# Designing a minibinder for the chyA carrier domain

The binder covered a mostly helical surface on the carrier domain of the nonribosomal peptide synthetase chyA from Penicillium rubens, where isoleucine, valine and phenylalanine side chains lay among serines and positively charged residues. The starting design, 70 residues long, laid two helices against it.

Target sequence: TPTTQNQRILIQSWAKALGIKSESIMRNDCFFRRGGDSIAAIKMAASLRQQELIISVSDVFKFSTFSDMASVLVKDH

Starting binder: MTKIEILDELRDIYVARLEKIFNEMERKVTYLAPISGKRAREVERESKAKMAPLGRILHRLSDMRAEAAQ

Structure prediction before any mutation:
Amino acid sequence: TPTTQNQRILIQSWAKALGIKSESIMRNDCFFRRGGDSIAAIKMAASLRQQELIISVSDVFKFSTFSDMASVLVKDH
Amino acid sequence: MTKIEILDELRDIYVARLEKIFNEMERKVTYLAPISGKRAREVERESKAKMAPLGRILHRLSDMRAEAAQ
């Protein structure tokens, strides 16, 4: 399971965007294969920015597994 | 340009278009919702119909990039 604050926030954002339980999200899950669509990706990126974590919508498509997405999150100053 | 570089550029172009449609939809729906729920829902449906094929293109570009990176 995730052990960092950023990973905890990302799990919660995925769960909200996908309508699934946070406990069911696995490291190698793909956002889009778990039911995410383009609108969900845009909303998730915006939600993460509100929590001072930066990821572009392009990055969501490029780094679409949980582990890859977690690795590219950047803390906003 | 390499195949990967081309795929990355195309993704960015389609994402920009997708985001423009989404932002326009959100602005219109926010304005219309207190005025006419029916019109707000129509805008949302029409915008989502424009976004759906862009989403399919983006998924295909991601698959192609993964294949090229093997």
């Amino acid at each position: 399971t995730p052990t960092t604050q950023n990973q905890r926030i990302l799990i919660q954002s995925w769960a909200k965007a996908l309508g699934i339980k946070s406990e069911s999200i696995m490291r190698n899950d793909c956002f889009f294969r778990r039911g995410g669509d383009s609108i969900a990706a845009i909303k998730m990126a915006a939600s993460l920015r509100q929590q001072e974590l930066i990821i572009s919508v392009s990055d969501v498509f490029k780094f679409s597994t949980f582990s890859d997405m977690a690795s590219v999150l950047v803390k906003d100053h | 340009m390499t195949k990967i570089e081309i795929l990355d550029e195309l993704r960015d172009i389609y994402v920009a278009r997708l985001e423009k449609i989404f932002n326009e939809m959100e602005r219109k729906v926010t304005y219309l919702a207190p005025i006419s729920g029916k019109r707000a829902r129509e805008v949302e449906r029409e915008s989502k119909a424009k976004m759906a094929p862009l989403g399919r293109i983006l998924h295909r570009l991601s698959d192609m990039r993964a294949e090229a990176a093997q």

All structures were computed, as was every verdict on whether a change helped, hurt or preserved binding; nothing was measured. Each design was built on the baseline, the best design up to that point, and compared with it. All changes were in the binder.

## The two ends of the site

D8Q neutralized an aspartate in the first helix that only grazed target K62. The design was predicted to bind far more weakly, and no reliable bound arrangement emerged. Attraction to the lysine may have mattered, though so light a contact hardly explained the size of the loss.

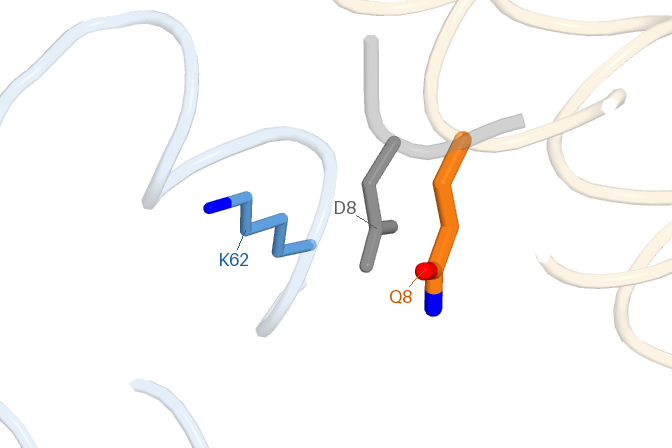
D8Q near target K62, with the old side chain in gray, the new one in orange and the target in blue. In every panel, a dashed line is a polar contact in that particular model; only those that persist from model to model count as bonds in the text.

F22Y + H59V altered both helices. In the first, F22 had rested against target I39, I42 and K43; in the second, H59 had touched target F32 and F61. The pair came out ahead in the prediction and became the baseline. Y22 kept only I42 and V59 only F32, while binder R11 now hydrogen-bonded to target S58 and binder R65 lay against target K62. Valine may have suited the aromatic F32, but neither change could be credited separately.

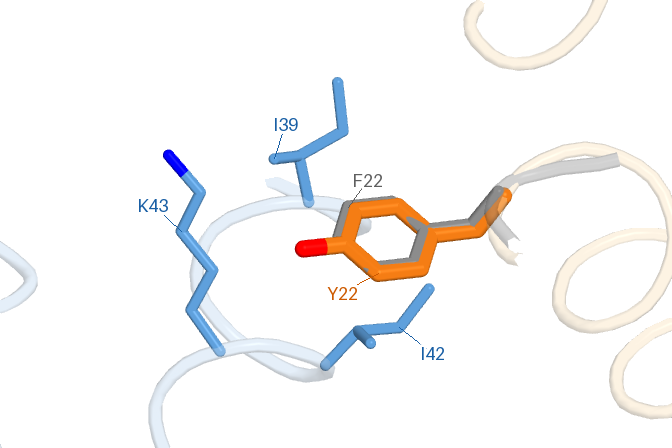
F22Y with target I39, I42 and K43.

## Around target F61 and K62

L58F put an aromatic ring in place of a second-helix leucine that sat against target F61. By the score it was far inferior. The binder could not be placed with confidence, perhaps because the rigid ring did not fit the leucine's space.

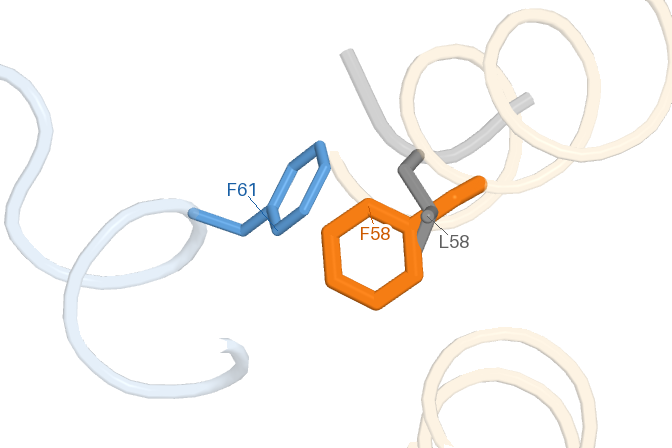
L58F beside target F61.

R11K + K48E changed two basic residues. R11, in the first helix, had hydrogen-bonded to target S58 and leaned on F61 and K62, close to the latter's like charge; K48, in the second, had touched target I39. Predicted binding was far worse, with no dependable model of the complex. Either the shorter lysine or the charge reversal could have been responsible.

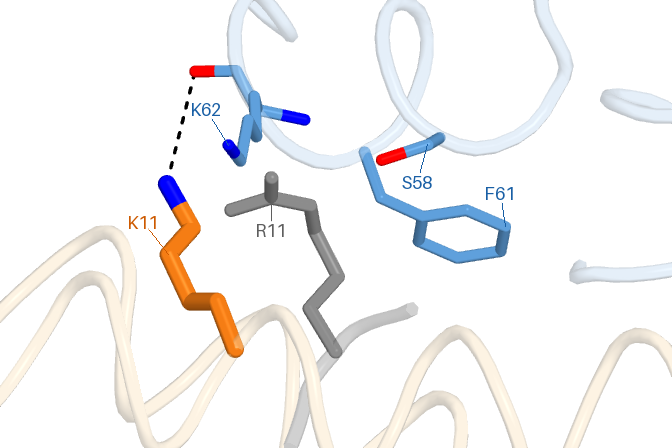
R11K with target S58, F61 and K62.

R11K + Y22F again replaced the arginine spanning target S58, F61 and K62, and also removed the hydroxyl from the tyrosine on target I42. This design fell far behind in the prediction. K11 touched F61 and hydrogen-bonded to its backbone but left S58 and K62, while F22 met I42 and K43. Lysine may have covered the patch less well, although the reversal at position 22 could also have contributed.

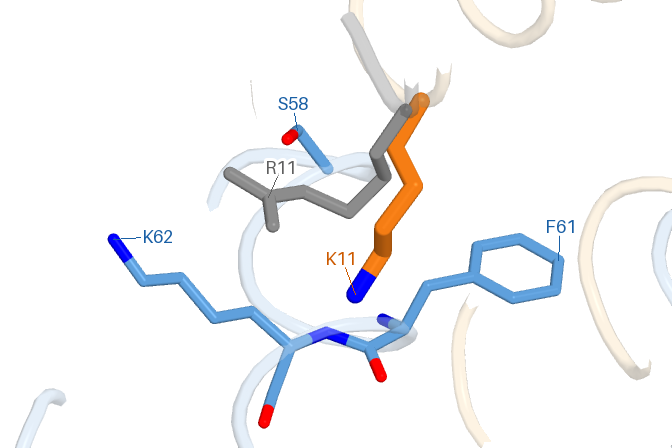
R11K shown against target S58, F61 and K62.

R65Q removed a positive charge, late in the second helix, that lay against the similarly charged target K62. Predicted binding was about the same, and the baseline stayed. Q65 only brushed K62, binder D8 formed a salt bridge with that lysine, and binder R11 kept touching target S58 without its hydrogen bond. Better charge pairing may have offset the lost interactions.

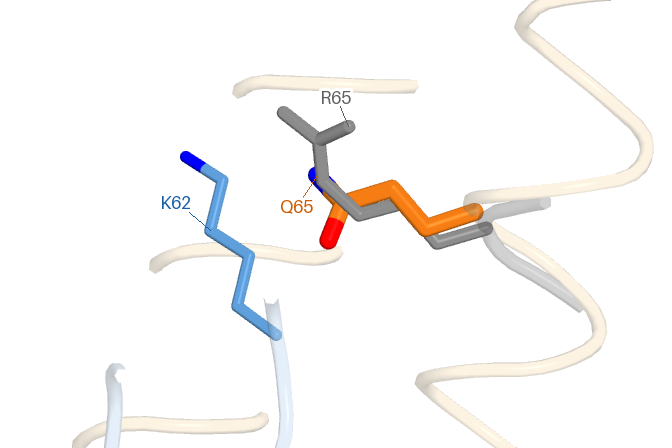
R65Q next to target K62.

## The I39 edge and the central surface

K48L exchanged the lysine on target I39 for a hydrophobic residue. It was predicted to bind worse. L48 still touched I39, though binder R11 lost its hydrogen bond to target S58. The local contact did not explain the drop; this edge may have preferred a long chain with a charged tip.

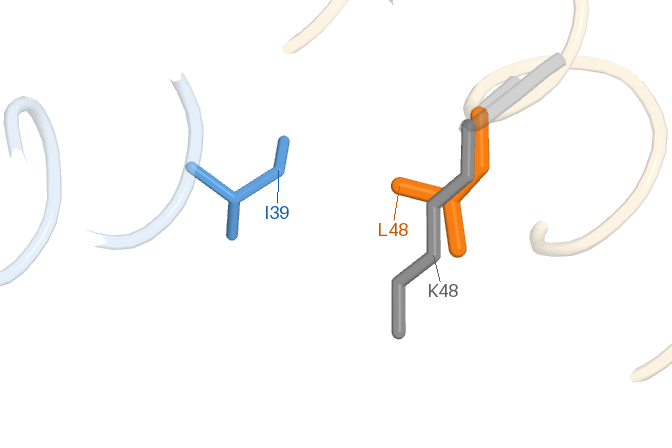
K48L beside target I39.

V15I + K48S enlarged a first-helix valine that met target V57 and S58, and shortened the lysine on target I39. The result was far inferior by the score, and its position on the target was uncertain. Crowding at 15 and lost reach at 48 were both plausible causes.

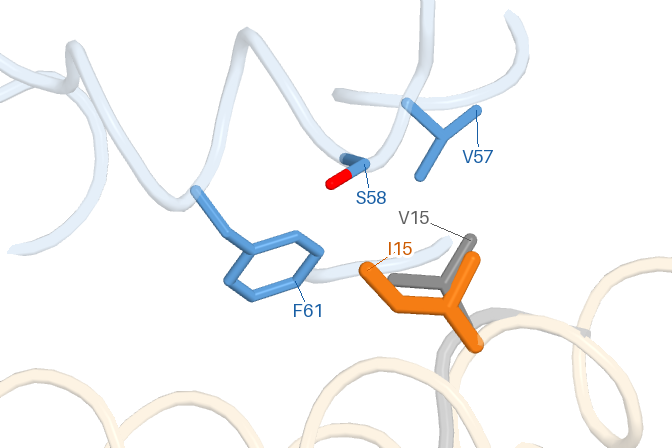
V15I with target V57, S58 and F61.

D63E + R65M lengthened a second-helix aspartate that grazed target R33 and replaced the arginine against target K62. The prediction put this pair behind the baseline. E63 made no lasting target contact and M65 only skimmed K62, although binder D8 gained a salt bridge there. Since glutamine had been tolerated at 65, D63E was a suspect, but methionine might have carried its own cost.

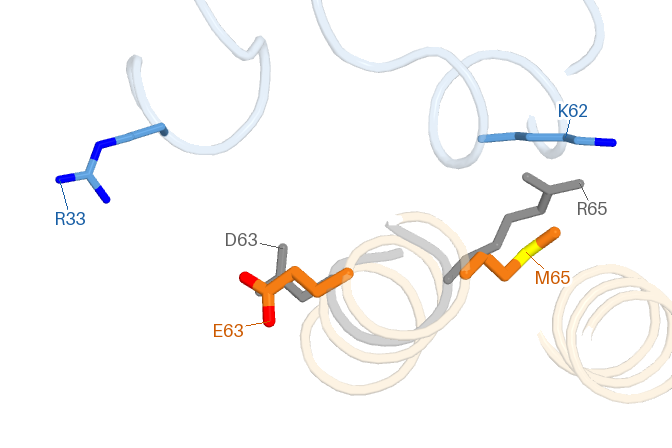
D63E + R65M with target R33 and K62.

K48I + R65P replaced the lysines' and arginines' flexible chains at the binder's contacts with target I39 and K62, respectively. Binding was predicted to be far weaker. I48 retained I39, but P65 had no persistent contact. Binder D8 gained its salt bridge to K62, while the hydrogen bonds from binder R11 to target S58 and binder S62 to the target F61 backbone vanished. Proline may have distorted the helix, though its effect was not isolated.

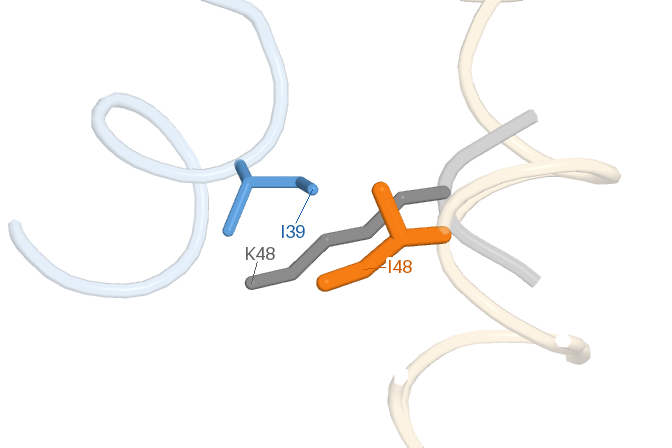
K48I beside target I39.

## The F61 contact and its surroundings

L58Y introduced a hydroxyl-bearing ring where leucine had met target F61. It came out far behind in the prediction. As with phenylalanine, no trustworthy placement was found, again suggesting a poor fit for a ring.

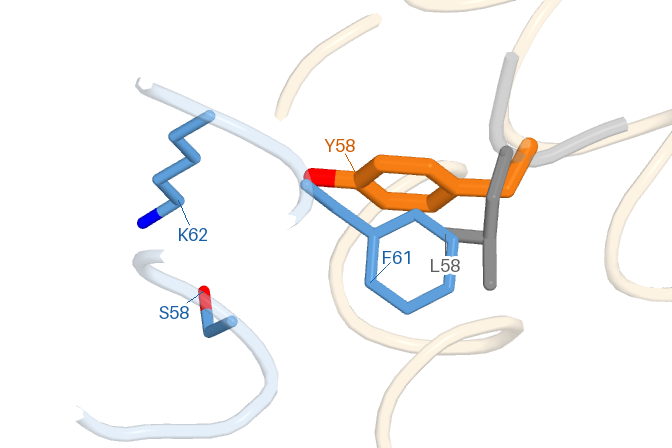
L58Y with target S58, F61 and K62.

L58I kept the size of the leucine against target F61 but moved its branch nearer the backbone. The design was predicted to bind far worse. I58 still touched F61 and binder Y22 reached target K43, but binder R11 lost its S58 hydrogen bond and K62 contact, and binder S62 lost its bond to the F61 backbone. Shape, as well as size, apparently mattered here.

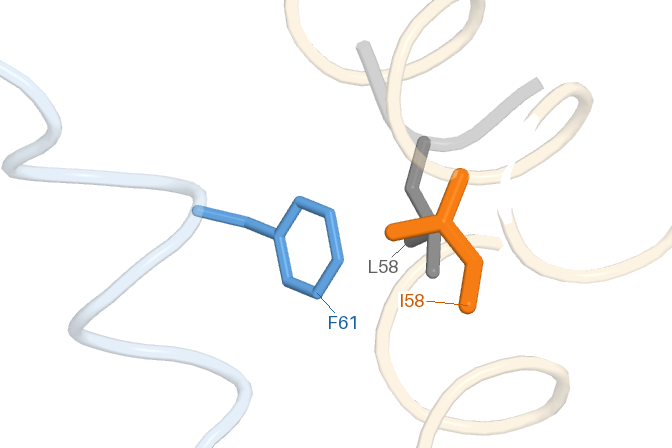
L58I against target F61.

K48R preserved the positive charge of the residue on target I39. The score was essentially level, so the baseline kept its lysine. R48 held the I39 contact while approaching the like charge of target K43. Either long basic side chain seemed to serve.

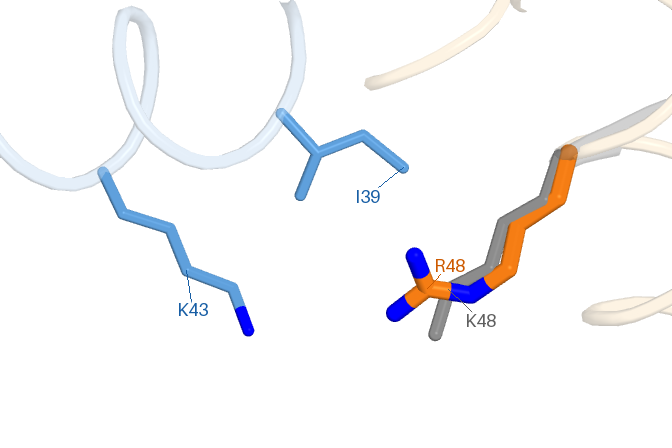
K48R with target I39 and K43.

R11H + L58M replaced the arginine across target S58, F61 and K62 along with the leucine on F61. Together they were far inferior by the score. H11 kept the hydrogen bond and contacts, M58 still met F61, and binder D12 gained a salt bridge to K62, so the contacts did not account for the loss. The earlier sensitivity of position 58 made methionine a possible cause.

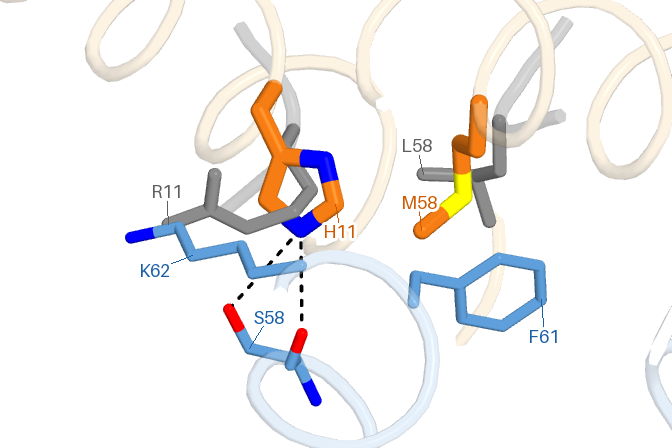
R11H + L58M with target S58, F61 and K62.

## The first helix along V57, S58 and K62

D8Q, now made on the F22Y + H59V baseline, again removed the acid that grazed target K62. It was predicted to bind far more weakly. Q8 had no stable contact, and binder R65 no longer lay against K62. The repeated loss suggested that a negative charge helped seat this basic part of the target.

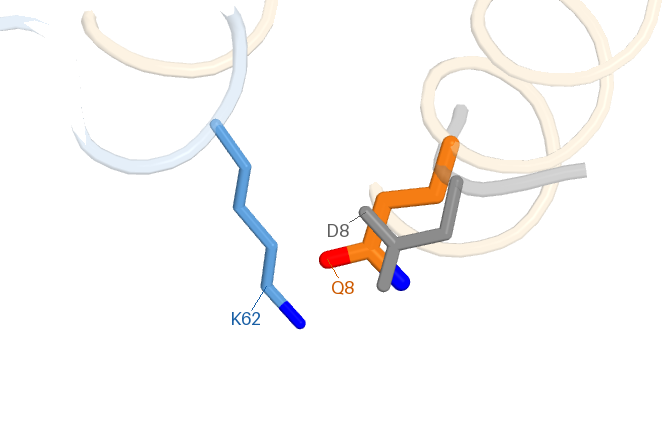
D8Q near target K62.

V15A trimmed the valine touching target V57 and S58. Predicted binding was worse. A15 retained S58 but lost V57, and binder R65 lost its packing against target K62. Alanine was probably too small to cover the hydrophobic valine opposite.

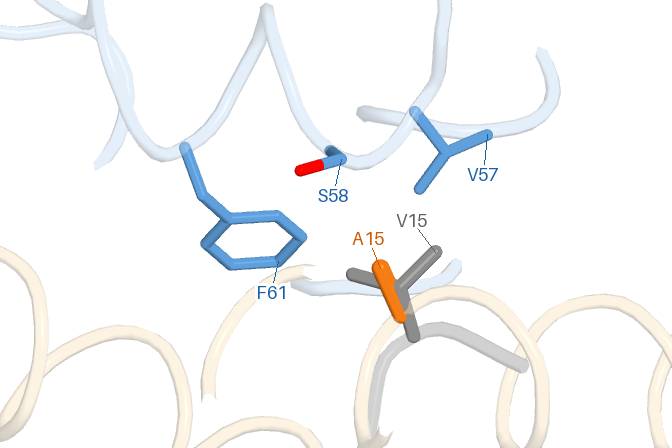
V15A with target V57, S58 and F61.

R11I put a branched hydrocarbon in place of the arginine that hydrogen-bonded to target S58 and lay against F61 and K62. This design was predicted to bind more tightly and became the baseline. I11 touched the same residues without the hydrogen bond. Binder D12 gained a salt bridge to K62, binder D8 settled against that lysine, and binder V15 reached F61. Isoleucine likely supplied nonpolar cover while removing a repelling charge.

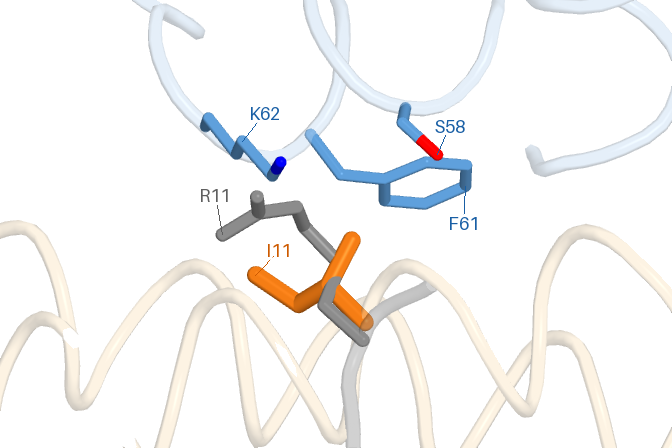
R11I with target S58, F61 and K62.

## The resulting interface

The best design carried R11I + F22Y + H59V. It was predicted to bind far better than the start, with a confidently modelled interface.

Final binder: MTKIEILDELIDIYVARLEKIYNEMERKVTYLAPISGKRAREVERESKAKMAPLGRILVRLSDMRAEAAQ

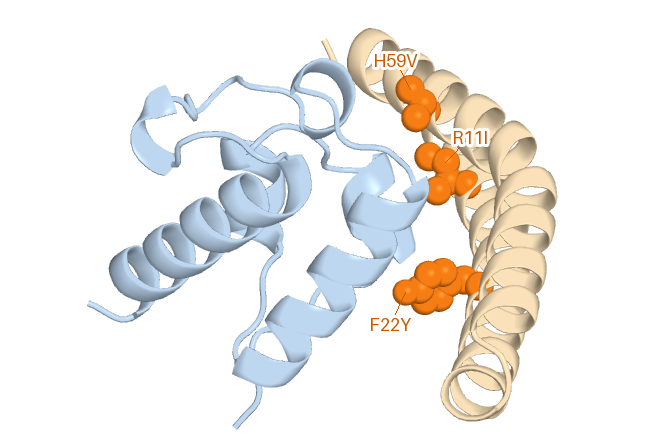
The final complex, with the target in pale blue, the binder in pale orange and the side chains that differ from the start as orange spheres.

The predictions favored a fitted nonpolar surface around target F61, made by binder I11, V15 and L58. Position 58 was especially selective: aromatic rings and even isoleucine were heavily penalized. Position 15 needed more than alanine, apparently to reach target V57. Binder L18 and Y22 covered target I42, M51 met I39 and V59 met F32, although none of these was tested alone.

Beside target K62, the predictions favored keeping the acid at binder position 8 and using isoleucine rather than arginine at 11. In the final model, binder D12 bridged to K62 and hydrogen-bonded to S58, D63 paired with target R33, and S62 and R65 bonded to the target backbone at F61 and K62. Glutamine had been tolerated at 65 on an earlier baseline, whereas proline remained a risk. At target I39, the predictions favored lysine or arginine at binder position 48 over leucine, so a hydrophobic neighbor alone was no reason to give up a long, charged side chain.